# Substitutions in an antibody Fv directed at toxin RelE3

The starting design was an antibody Fv modelled against a mostly helical face of toxin RelE3. All structures and outcomes described here came from computation, not measurement. Residues are numbered sequentially along each chain.

Target: MATVVYSARALDHLEQAFAFLRRENPRAARESVVAIRSAATLLAAHPLAGRRLHGDIRELVISFGQTGYVALYRFVPARQEIRILAIRHQRELHYRP

Starting design: VH: EVQLQQSGPVLVKPGASVKISCKASGYTFTDSFMHWVRQSNGKSLEWIGRIYVEDDVTSYKHNFKDKASLTVDKSSSTAYMELHSLTSEDSAVYYCARESLDYWGQGTTLTVSS VL: QAVVTQESALTTSPGETVTLTCRSSTGAVDKDNWANWVQEKPDHLFTGLIAGTNIQNPGVPARFSGSLIGDKAALTITGAQTEDEAIYFCALYYGDNRVFGGGTKLTVL

This is the structural model for those sequences.
Amino acid sequence: MATVVYSARALDHLEQAFAFLRRENPRAARESVVAIRSAATLLAAHPLAGRRLHGDIRELVISFGQTGYVALYRFVPARQEIRILAIRHQRELHYRP
Amino acid sequence: EVQLQQSGPVLVKPGASVKISCKASGYTFTDSFMHWVRQSNGKSLEWIGRIYVEDDVTSYKHNFKDKASLTVDKSSSTAYMELHSLTSEDSAVYYCARESLDYWGQGTTLTVSS
Amino acid sequence: QAVVTQESALTTSPGETVTLTCRSSTGAVDKDNWANWVQEKPDHLFTGLIAGTNIQNPGVPARFSGSLIGDKAALTITGAQTEDEAIYFCALYYGDNRVFGGGTKLTVL
């Protein structure tokens, strides 16, 4: 089982996602928390579940209801770590270096 | 309704450590972040750090990394901030605030005096 | 070291529209800075108004709105009321840091 670690930027994205969903629909907010936690558990057990983008960077789609998020991550085999680099809403395809 | 209840005012001598509590109610504590902010006498607010409650993951403003330690007790829905090696410059009102800074505690006044 | 700059004071009248701004020393404020607006009333009563640039918190009066205007974040009060007299802080996110502005004292005469 790999350890999941969030970058500071990914934590910002997660915080904003929760705040946005809680405001729009409290039920959807709870579903998003469950979905994001389930995705982290999935990656811990199956580090290569996301599709490869570039090098060791991977993308996992996290869907719930009629919306979803995309997690960008890196698996570091030597450390058995999943490093979550960004979490973006599917309609916002902006990545900032 | 969301409420954040902080521990009472603290008076300590330089060099001491203190632990400030923030008890949350009215929402699911583990589904959120808790921020800590201070306001020194008559001045702007200063962000100290945050904790993602579910995974116990912290982030700190650089100058507070050795000053503050953020923890949570999930069973009592309480966030804590421990402040170390206090000086008079640490005298301020300290606040906890839920993610998005939407709900704030009432503040805890810390006075560091010889 | 990011510095966040706000007007120190603004005066408006009941019924008027007033806009408070929030500038970053590091460049244009964008959606990734997730501007938050917080109101401070007497006796250190803090209430969050706007999160994520333009998302109004529950229970906040509709007259408060957030946006990006030019290179700055903005809080607009459409039809100001006497009870809106307060200090307003913005906060900008910079990854592992959050920086508050100095606050704008709004007077409603």

Heavy-chain Phe33 and Tyr52 lay against target Leu11, Leu14 and Phe18. Heavy-chain Arg50 and light-chain Arg98 formed salt bridges with target Asp12 and Glu15, while heavy-chain Glu54 and Glu99 paired with target Arg37 and Arg22, respectively. Each variant was built on, and compared with, the best design so far (the incumbent).

## Heavy-chain Asp31Gln and Arg50Ile

In this binder, Asp31Gln with Arg50Ile was predicted to reduce binding sharply. No reliable pose emerged. Asp31 had contacted target Arg22 and Val33, and isoleucine could not replace Arg50's salt bridges, a plausible but unisolated cause.

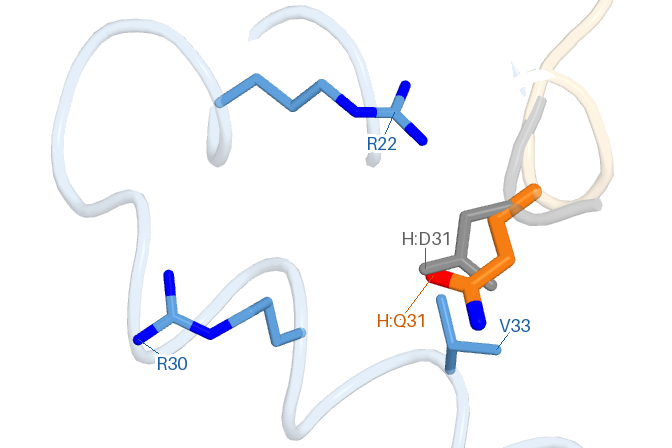
Heavy-chain Asp31Gln (old side chain gray, new orange) with target Arg22, Arg30 and Val33 (blue). These views use one predicted model apiece and draw its polar contacts as dashes; the text goes by what most predictions agree on, which may be fewer bonds.

## Heavy-chain Arg50Ser and Asp55Arg

The binder with Arg50Ser and Asp55Arg was predicted to underperform the incumbent severely. Its placement was uncertain. Asp55 had only grazed target Tyr6, so suspicion again fell on removing a positive charge beside target Asp12 and Glu15.

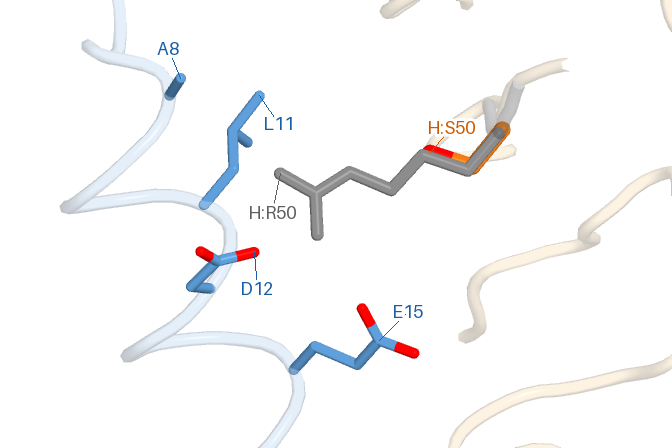
Heavy-chain Arg50Ser, overlaid on the earlier pose, with target Asp12 and Glu15.

## Heavy-chain Asp55Leu

The Asp55Leu variant was expected to bind more avidly than the incumbent, and replaced it. Where aspartate had hardly reached target Tyr6, leucine rested against both Tyr6 and Arg37. A nonpolar side chain probably suited the aromatic ring and arginine's aliphatic stem.

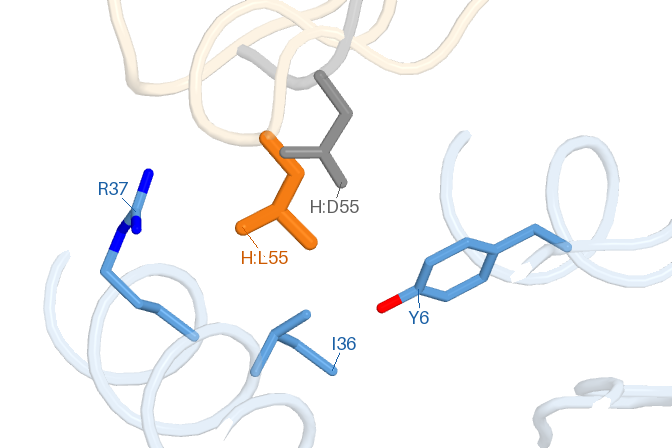
Heavy-chain Asp55Leu with target Tyr6, Ile36 and Arg37.

## Heavy-chain Tyr52Asp; light-chain Asp32Glu and Asp96Glu

In simulations, the variant with Tyr52Asp, Asp32Glu and Asp96Glu was predicted to bind far less favorably than the incumbent. No dependable pose was found. Both light-chain positions had been peripheral, whereas Tyr52 had covered target Leu14, Phe18 and Ile36, a hydrophobic patch presumably hostile to a carboxylate.

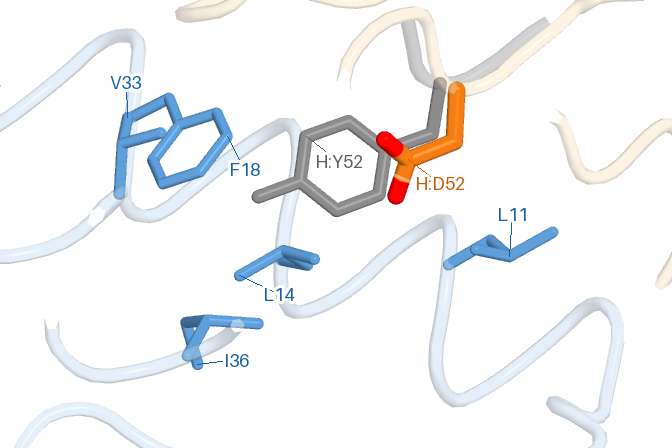
Heavy-chain Tyr52Asp, overlaid on the earlier pose, with target Leu14, Phe18 and Ile36.

## Heavy-chain Glu54Val; light-chain Ile55Phe

Together, Glu54Val and Ile55Phe greatly reduced predicted binding. Valine could not keep Glu54's salt bridge to target Arg37, and phenylalanine enlarged a side chain lying against target Phe20. Without a trustworthy pose, neither effect could be examined.

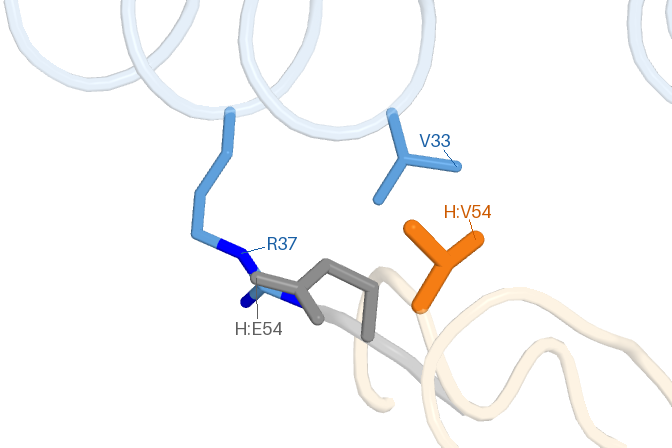
Heavy-chain Glu54Val with target Val33 and Arg37.

## Light-chain Trp34Tyr and Gln56Arg

The binder with Trp34Tyr and Gln56Arg roughly matched the incumbent in predicted binding and was not retained. Tyrosine preserved the contact with target Gln16, suggesting that a smaller aromatic ring sufficed. Arg56 added a backbone hydrogen bond with target Arg23, without evident net benefit.

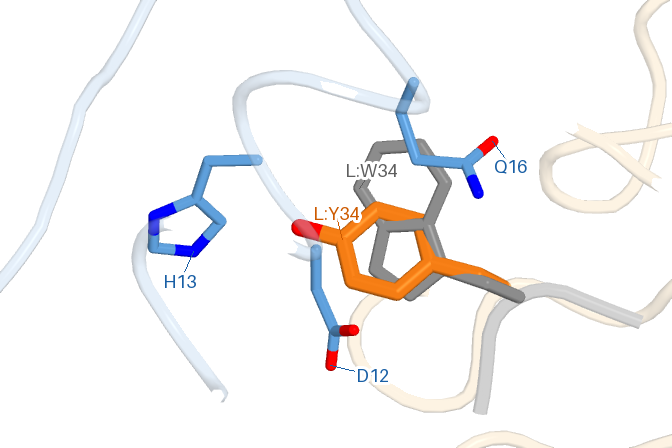
Light-chain Trp34Tyr with target Asp12, His13 and Gln16.

## Heavy-chain Glu99Gln; light-chain Asp32Arg

The variant with Glu99Gln and Asp32Arg was expected to bind about as well as the incumbent, which stayed. Gln99 still lay against target Glu15 and Phe18 but lost the salt bridge to Arg22, which therefore seemed dispensable. Light-chain Arg32 merely brushed target Gln16.

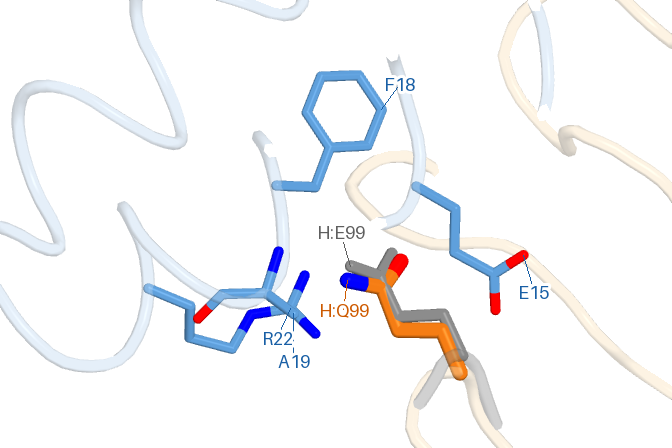
Heavy-chain Glu99Gln with target Glu15, Phe18 and Arg22.

## Light-chain Ile55Phe

In simulations, the Ile55Phe variant was predicted to bind less favorably than the incumbent. Its contact shifted from target Phe20 to Arg23, perhaps because the ring fitted poorly in isoleucine's place. The milder loss here implied that heavy-chain Glu54Val had added to the earlier one.

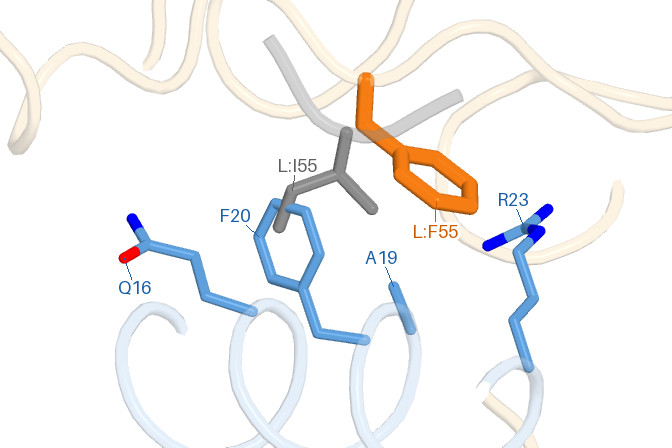
Light-chain Ile55Phe with target Phe20 and Arg23.

## Heavy-chain Thr28Ala, Asp31Tyr and Val57Tyr

In this binder, Thr28Ala, Asp31Tyr and Val57Tyr reduced predicted binding. Tyr31 reached target Phe18 but gave up a salt bridge to Arg30, and Tyr57 hydrogen-bonded to the backbone of target Tyr6. Ala28 made no lasting contact. Heavy-chain Phe33, Arg50 and Tyr52 all lost contacts, suggesting that the added bulk disturbed the central fit.

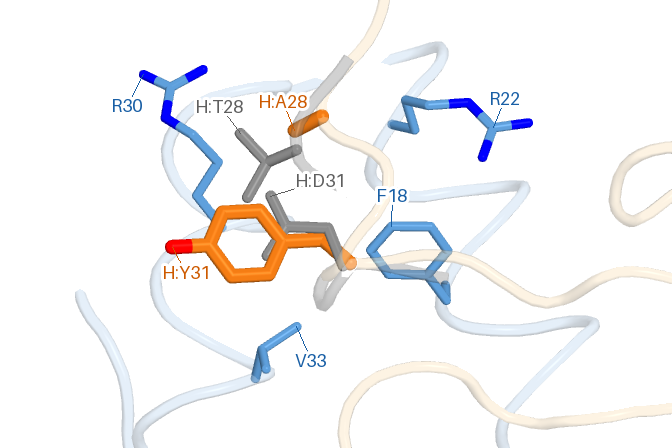
Heavy-chain Asp31Tyr and Thr28Ala with target Phe18, Arg30 and Val33.

## Heavy-chain Phe33Ile; light-chain Ile55Glu

The binder with Phe33Ile and Ile55Glu was predicted to underperform the incumbent. Ile33 kept target Glu15 and Phe18 but no longer reached Leu11 or Leu14. A salt bridge from Glu55 to target Arg23 and new hydrogen bonds from heavy-chain Tyr52 apparently did not compensate.

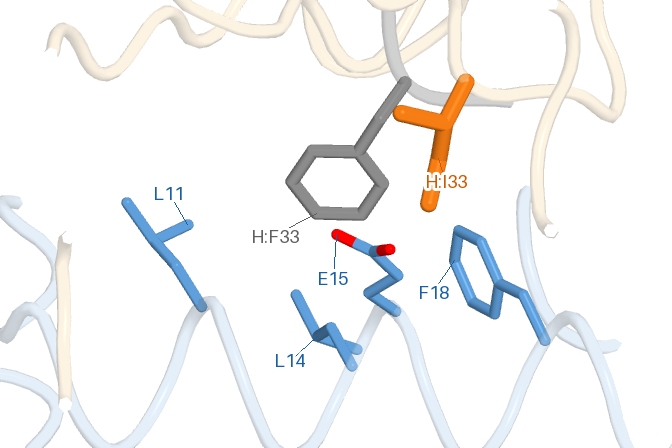
Heavy-chain Phe33Ile with target Leu11, Leu14, Glu15 and Phe18.

## Heavy-chain Thr28Ser and Tyr52Ile

The variant with Thr28Ser and Tyr52Ile was expected to bind less avidly than the incumbent. Ile52 contacted target Leu11 and Leu14 but relinquished Phe18 and Ile36, suggesting that a ring spanned this patch better. Ser28 lost only a glancing contact with target Arg30.

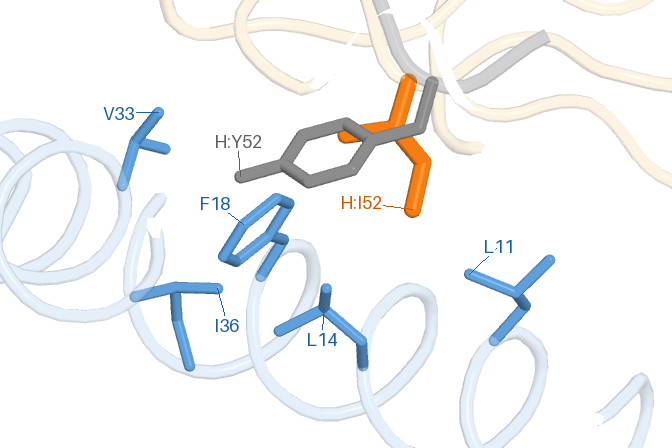
Heavy-chain Tyr52Ile with target Leu11, Leu14, Phe18 and Ile36.

## Heavy-chain Glu54Val and Leu55Glu; light-chain Tyr93Ile

In simulations, the variant with Glu54Val, Leu55Glu and Tyr93Ile was predicted to bind more favorably than the incumbent, and all three substitutions were carried forward. Val54 stayed against target Val33 and Arg37 without glutamate's polar bonds, Glu55 kept only target Tyr6, and Ile93 still met target Asp12. Heavy-chain Tyr52 took over a contact with target Leu11 from heavy-chain Val57. These contacts did not explain the gain.

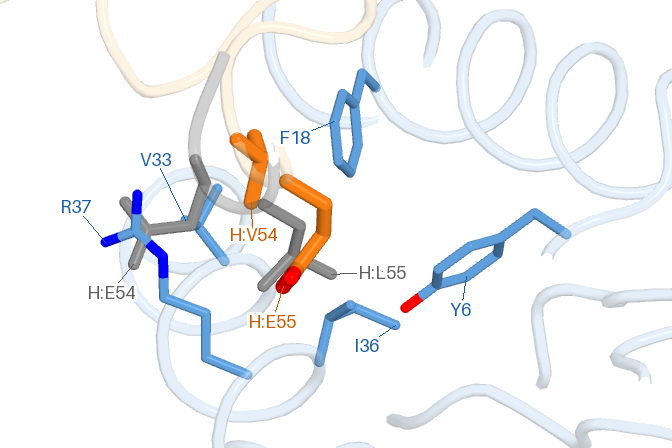
Heavy-chain Glu54Val and Leu55Glu with target Tyr6, Val33 and Arg37.

## Heavy-chain Tyr52Phe and Glu55Leu

Together, Tyr52Phe and Glu55Leu boosted predicted binding, and both were kept. Phe52 held target Leu14 and Phe18 and exchanged Leu11 for Ile36. The restored Leu55 extended from target Tyr6 to Ile36 and Arg37. Shedding a hydroxyl and a charge probably gave a better match to this largely nonpolar surface.

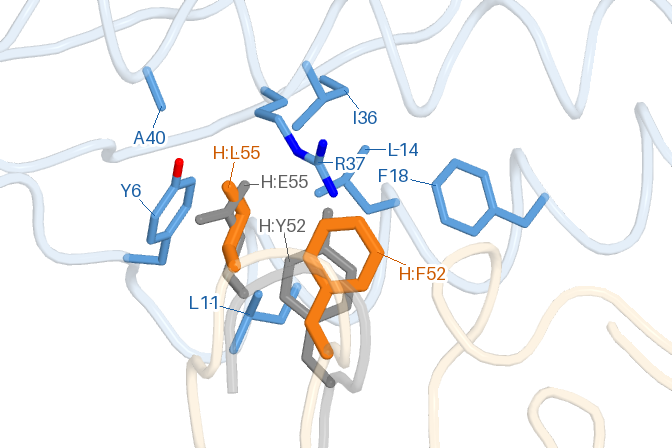
Heavy-chain Tyr52Phe and Glu55Leu with target Tyr6, Phe18, Ile36 and Arg37.

## Heavy-chain Arg98Ala and Ser100Lys

The binder with Arg98Ala and Ser100Lys was predicted to underperform the incumbent by a wide margin. Lys100 contacted target Glu15 and Ala19 and hydrogen-bonded to Gln16, but other contacts disappeared, including that between heavy-chain Phe33 and target Phe18. Lysine may have crowded the interface, or Arg98, despite having no stable target contact, may have supported the loop.

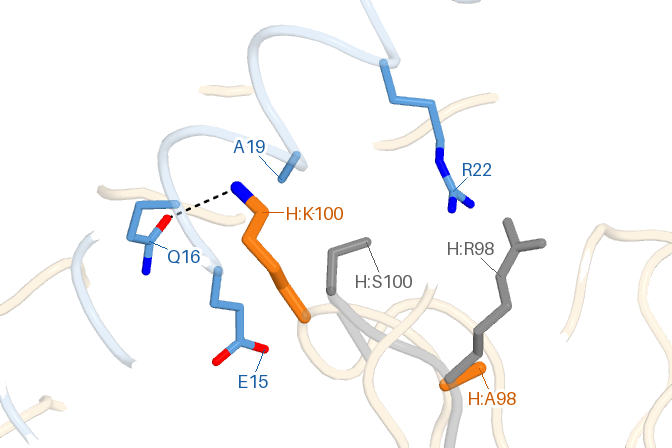
Heavy-chain Ser100Lys and Arg98Ala with target Glu15, Gln16, Ala19 and Arg22.

## Heavy-chain Thr58Pro; light-chain Ile55Leu

The variant with Thr58Pro and Ile55Leu was expected to bind more avidly than the incumbent, and succeeded it. Leucine met target Ala19, Phe20 and Arg23 just as isoleucine had, and Pro58 made no persistent contact, so the contacts left the gain unexplained. A stiffer loop or a subtly better fit was possible.

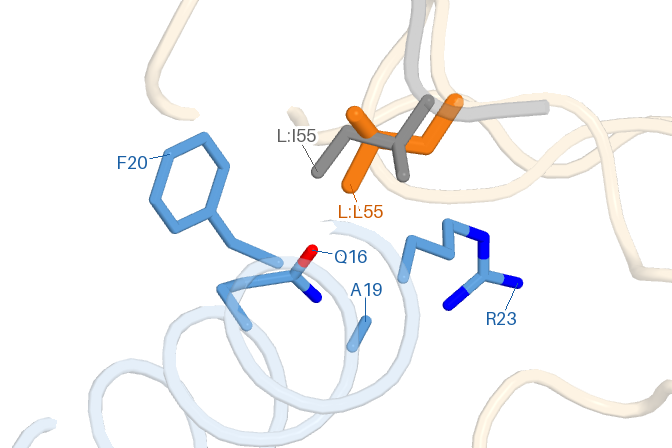
Light-chain Ile55Leu with target Ala19, Phe20 and Arg23.

## Heavy-chain His35Ser and Arg50Pro; light-chain Leu55Val

In simulations, the variant with His35Ser, Arg50Pro and Leu55Val was predicted to bind much less favorably than the incumbent. It could not be placed reliably. His35 and Arg50 had both engaged target Glu15, which was probably left short of partners. Proline might also have distorted the backbone, while valine shortened the side chain facing target Phe20.

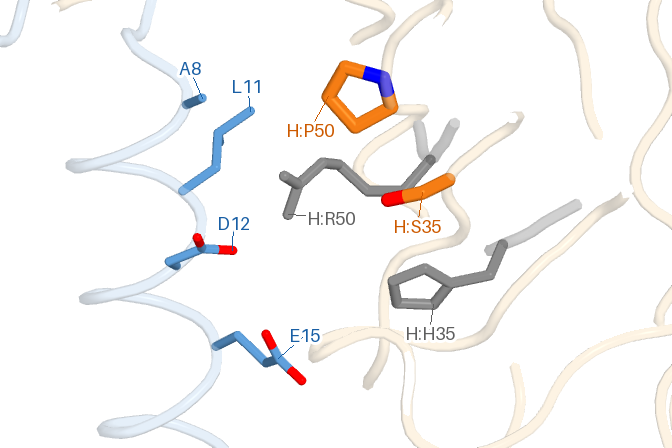
Heavy-chain Arg50Pro and His35Ser with target Asp12 and Glu15.

## Heavy-chain Asp31Ser; light-chain Leu55Trp and Gly95Asn

In this binder, Asp31Ser, Leu55Trp and Gly95Asn reduced predicted binding. Ser31 lacked aspartate's salt bridge to target Arg37, Trp55 kept leucine's partners, and Asn95 only skimmed the target. Light-chain Trp34 lost contact with target Asp12 and His13, so the missing charge or a shift caused by added bulk could have contributed.

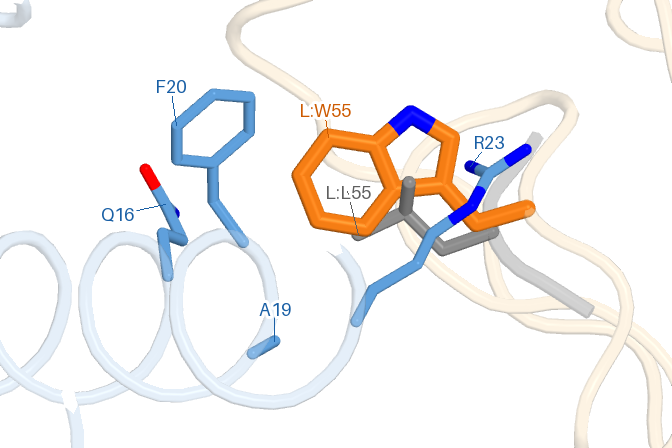
Light-chain Leu55Trp with target Ala19, Phe20 and Arg23.

## Heavy-chain Leu55Asp and Val57Ile; light-chain Trp34Lys

The binder with Leu55Asp, Val57Ile and Trp34Lys was predicted to underperform the incumbent greatly. Leu55 had covered target Tyr6, Ile36, Arg37 and Ala40, whereas aspartate scarcely reached Tyr6 and Arg37. Lys34 kept target Gln16 but lost Asp12 and His13, and Ile57 remained on target Tyr6. Reduced packing by both chains was the likely cause.

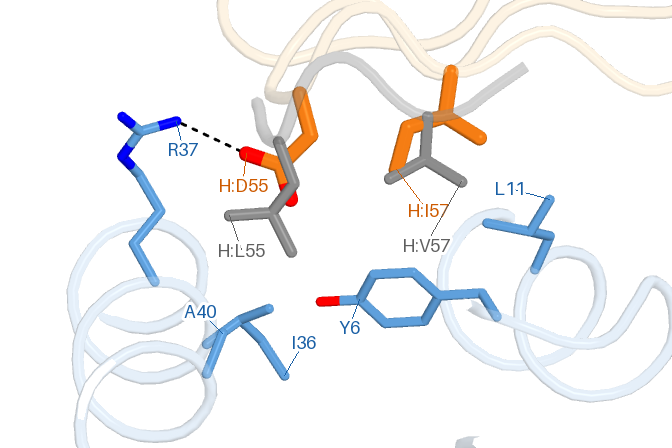
Heavy-chain Leu55Asp and Val57Ile with target Tyr6, Ile36, Arg37 and Ala40.

## Heavy-chain Tyr52Phe, Glu54Val, Asp55Leu and Thr58Pro; light-chain Ile55Leu and Tyr93Ile

The best design overall carried these six substitutions. Its interface was modelled with confidence, and it was predicted to bind far more favorably than the starting design.

Final design: VH: EVQLQQSGPVLVKPGASVKISCKASGYTFTDSFMHWVRQSNGKSLEWIGRIFVVLDVPSYKHNFKDKASLTVDKSSSTAYMELHSLTSEDSAVYYCARESLDYWGQGTTLTVSS VL: QAVVTQESALTTSPGETVTLTCRSSTGAVDKDNWANWVQEKPDHLFTGLIAGTNLQNPGVPARFSGSLIGDKAALTITGAQTEDEAIYFCALIYGDNRVFGGGTKLTVL

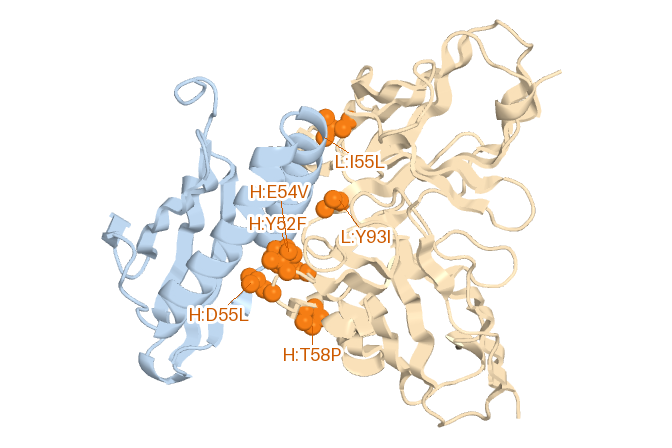
The final complex, with the target pale blue, the binder pale orange and the substituted side chains as orange spheres.

The predictions favored a binder that covered the target's hydrophobic patch and paired with the acids beside it. Aromatic rings at heavy-chain positions 33 and 52 spanned target Leu11, Leu14 and Phe18, while heavy-chain His35 and Arg50 and light-chain Arg98 surrounded the target's Asp12 and Glu15 pair. Every variant lacking heavy-chain Arg50 fared far worse, although each carried other substitutions.

On the flanks, the models preferred medium-sized aliphatic side chains. Leucine at heavy-chain position 55, against target Tyr6, Ile36 and Arg37, gave the only gain isolated to one substitution. Leucine or isoleucine suited light-chain position 55, against target Ala19, Phe20 and Arg23. Either tryptophan or tyrosine appeared adequate at light-chain position 34, whereas valine at heavy-chain position 54 accompanied both a loss and a gain.

Mostly on the evidence of combined substitutions, the predictions argued against removing the central rings or the partners of target Glu15, placing aspartate at heavy-chain position 52 or 55, and putting a bulky aromatic at light-chain position 55. New polar contacts did not improve predicted binding when central packing was lost alongside them.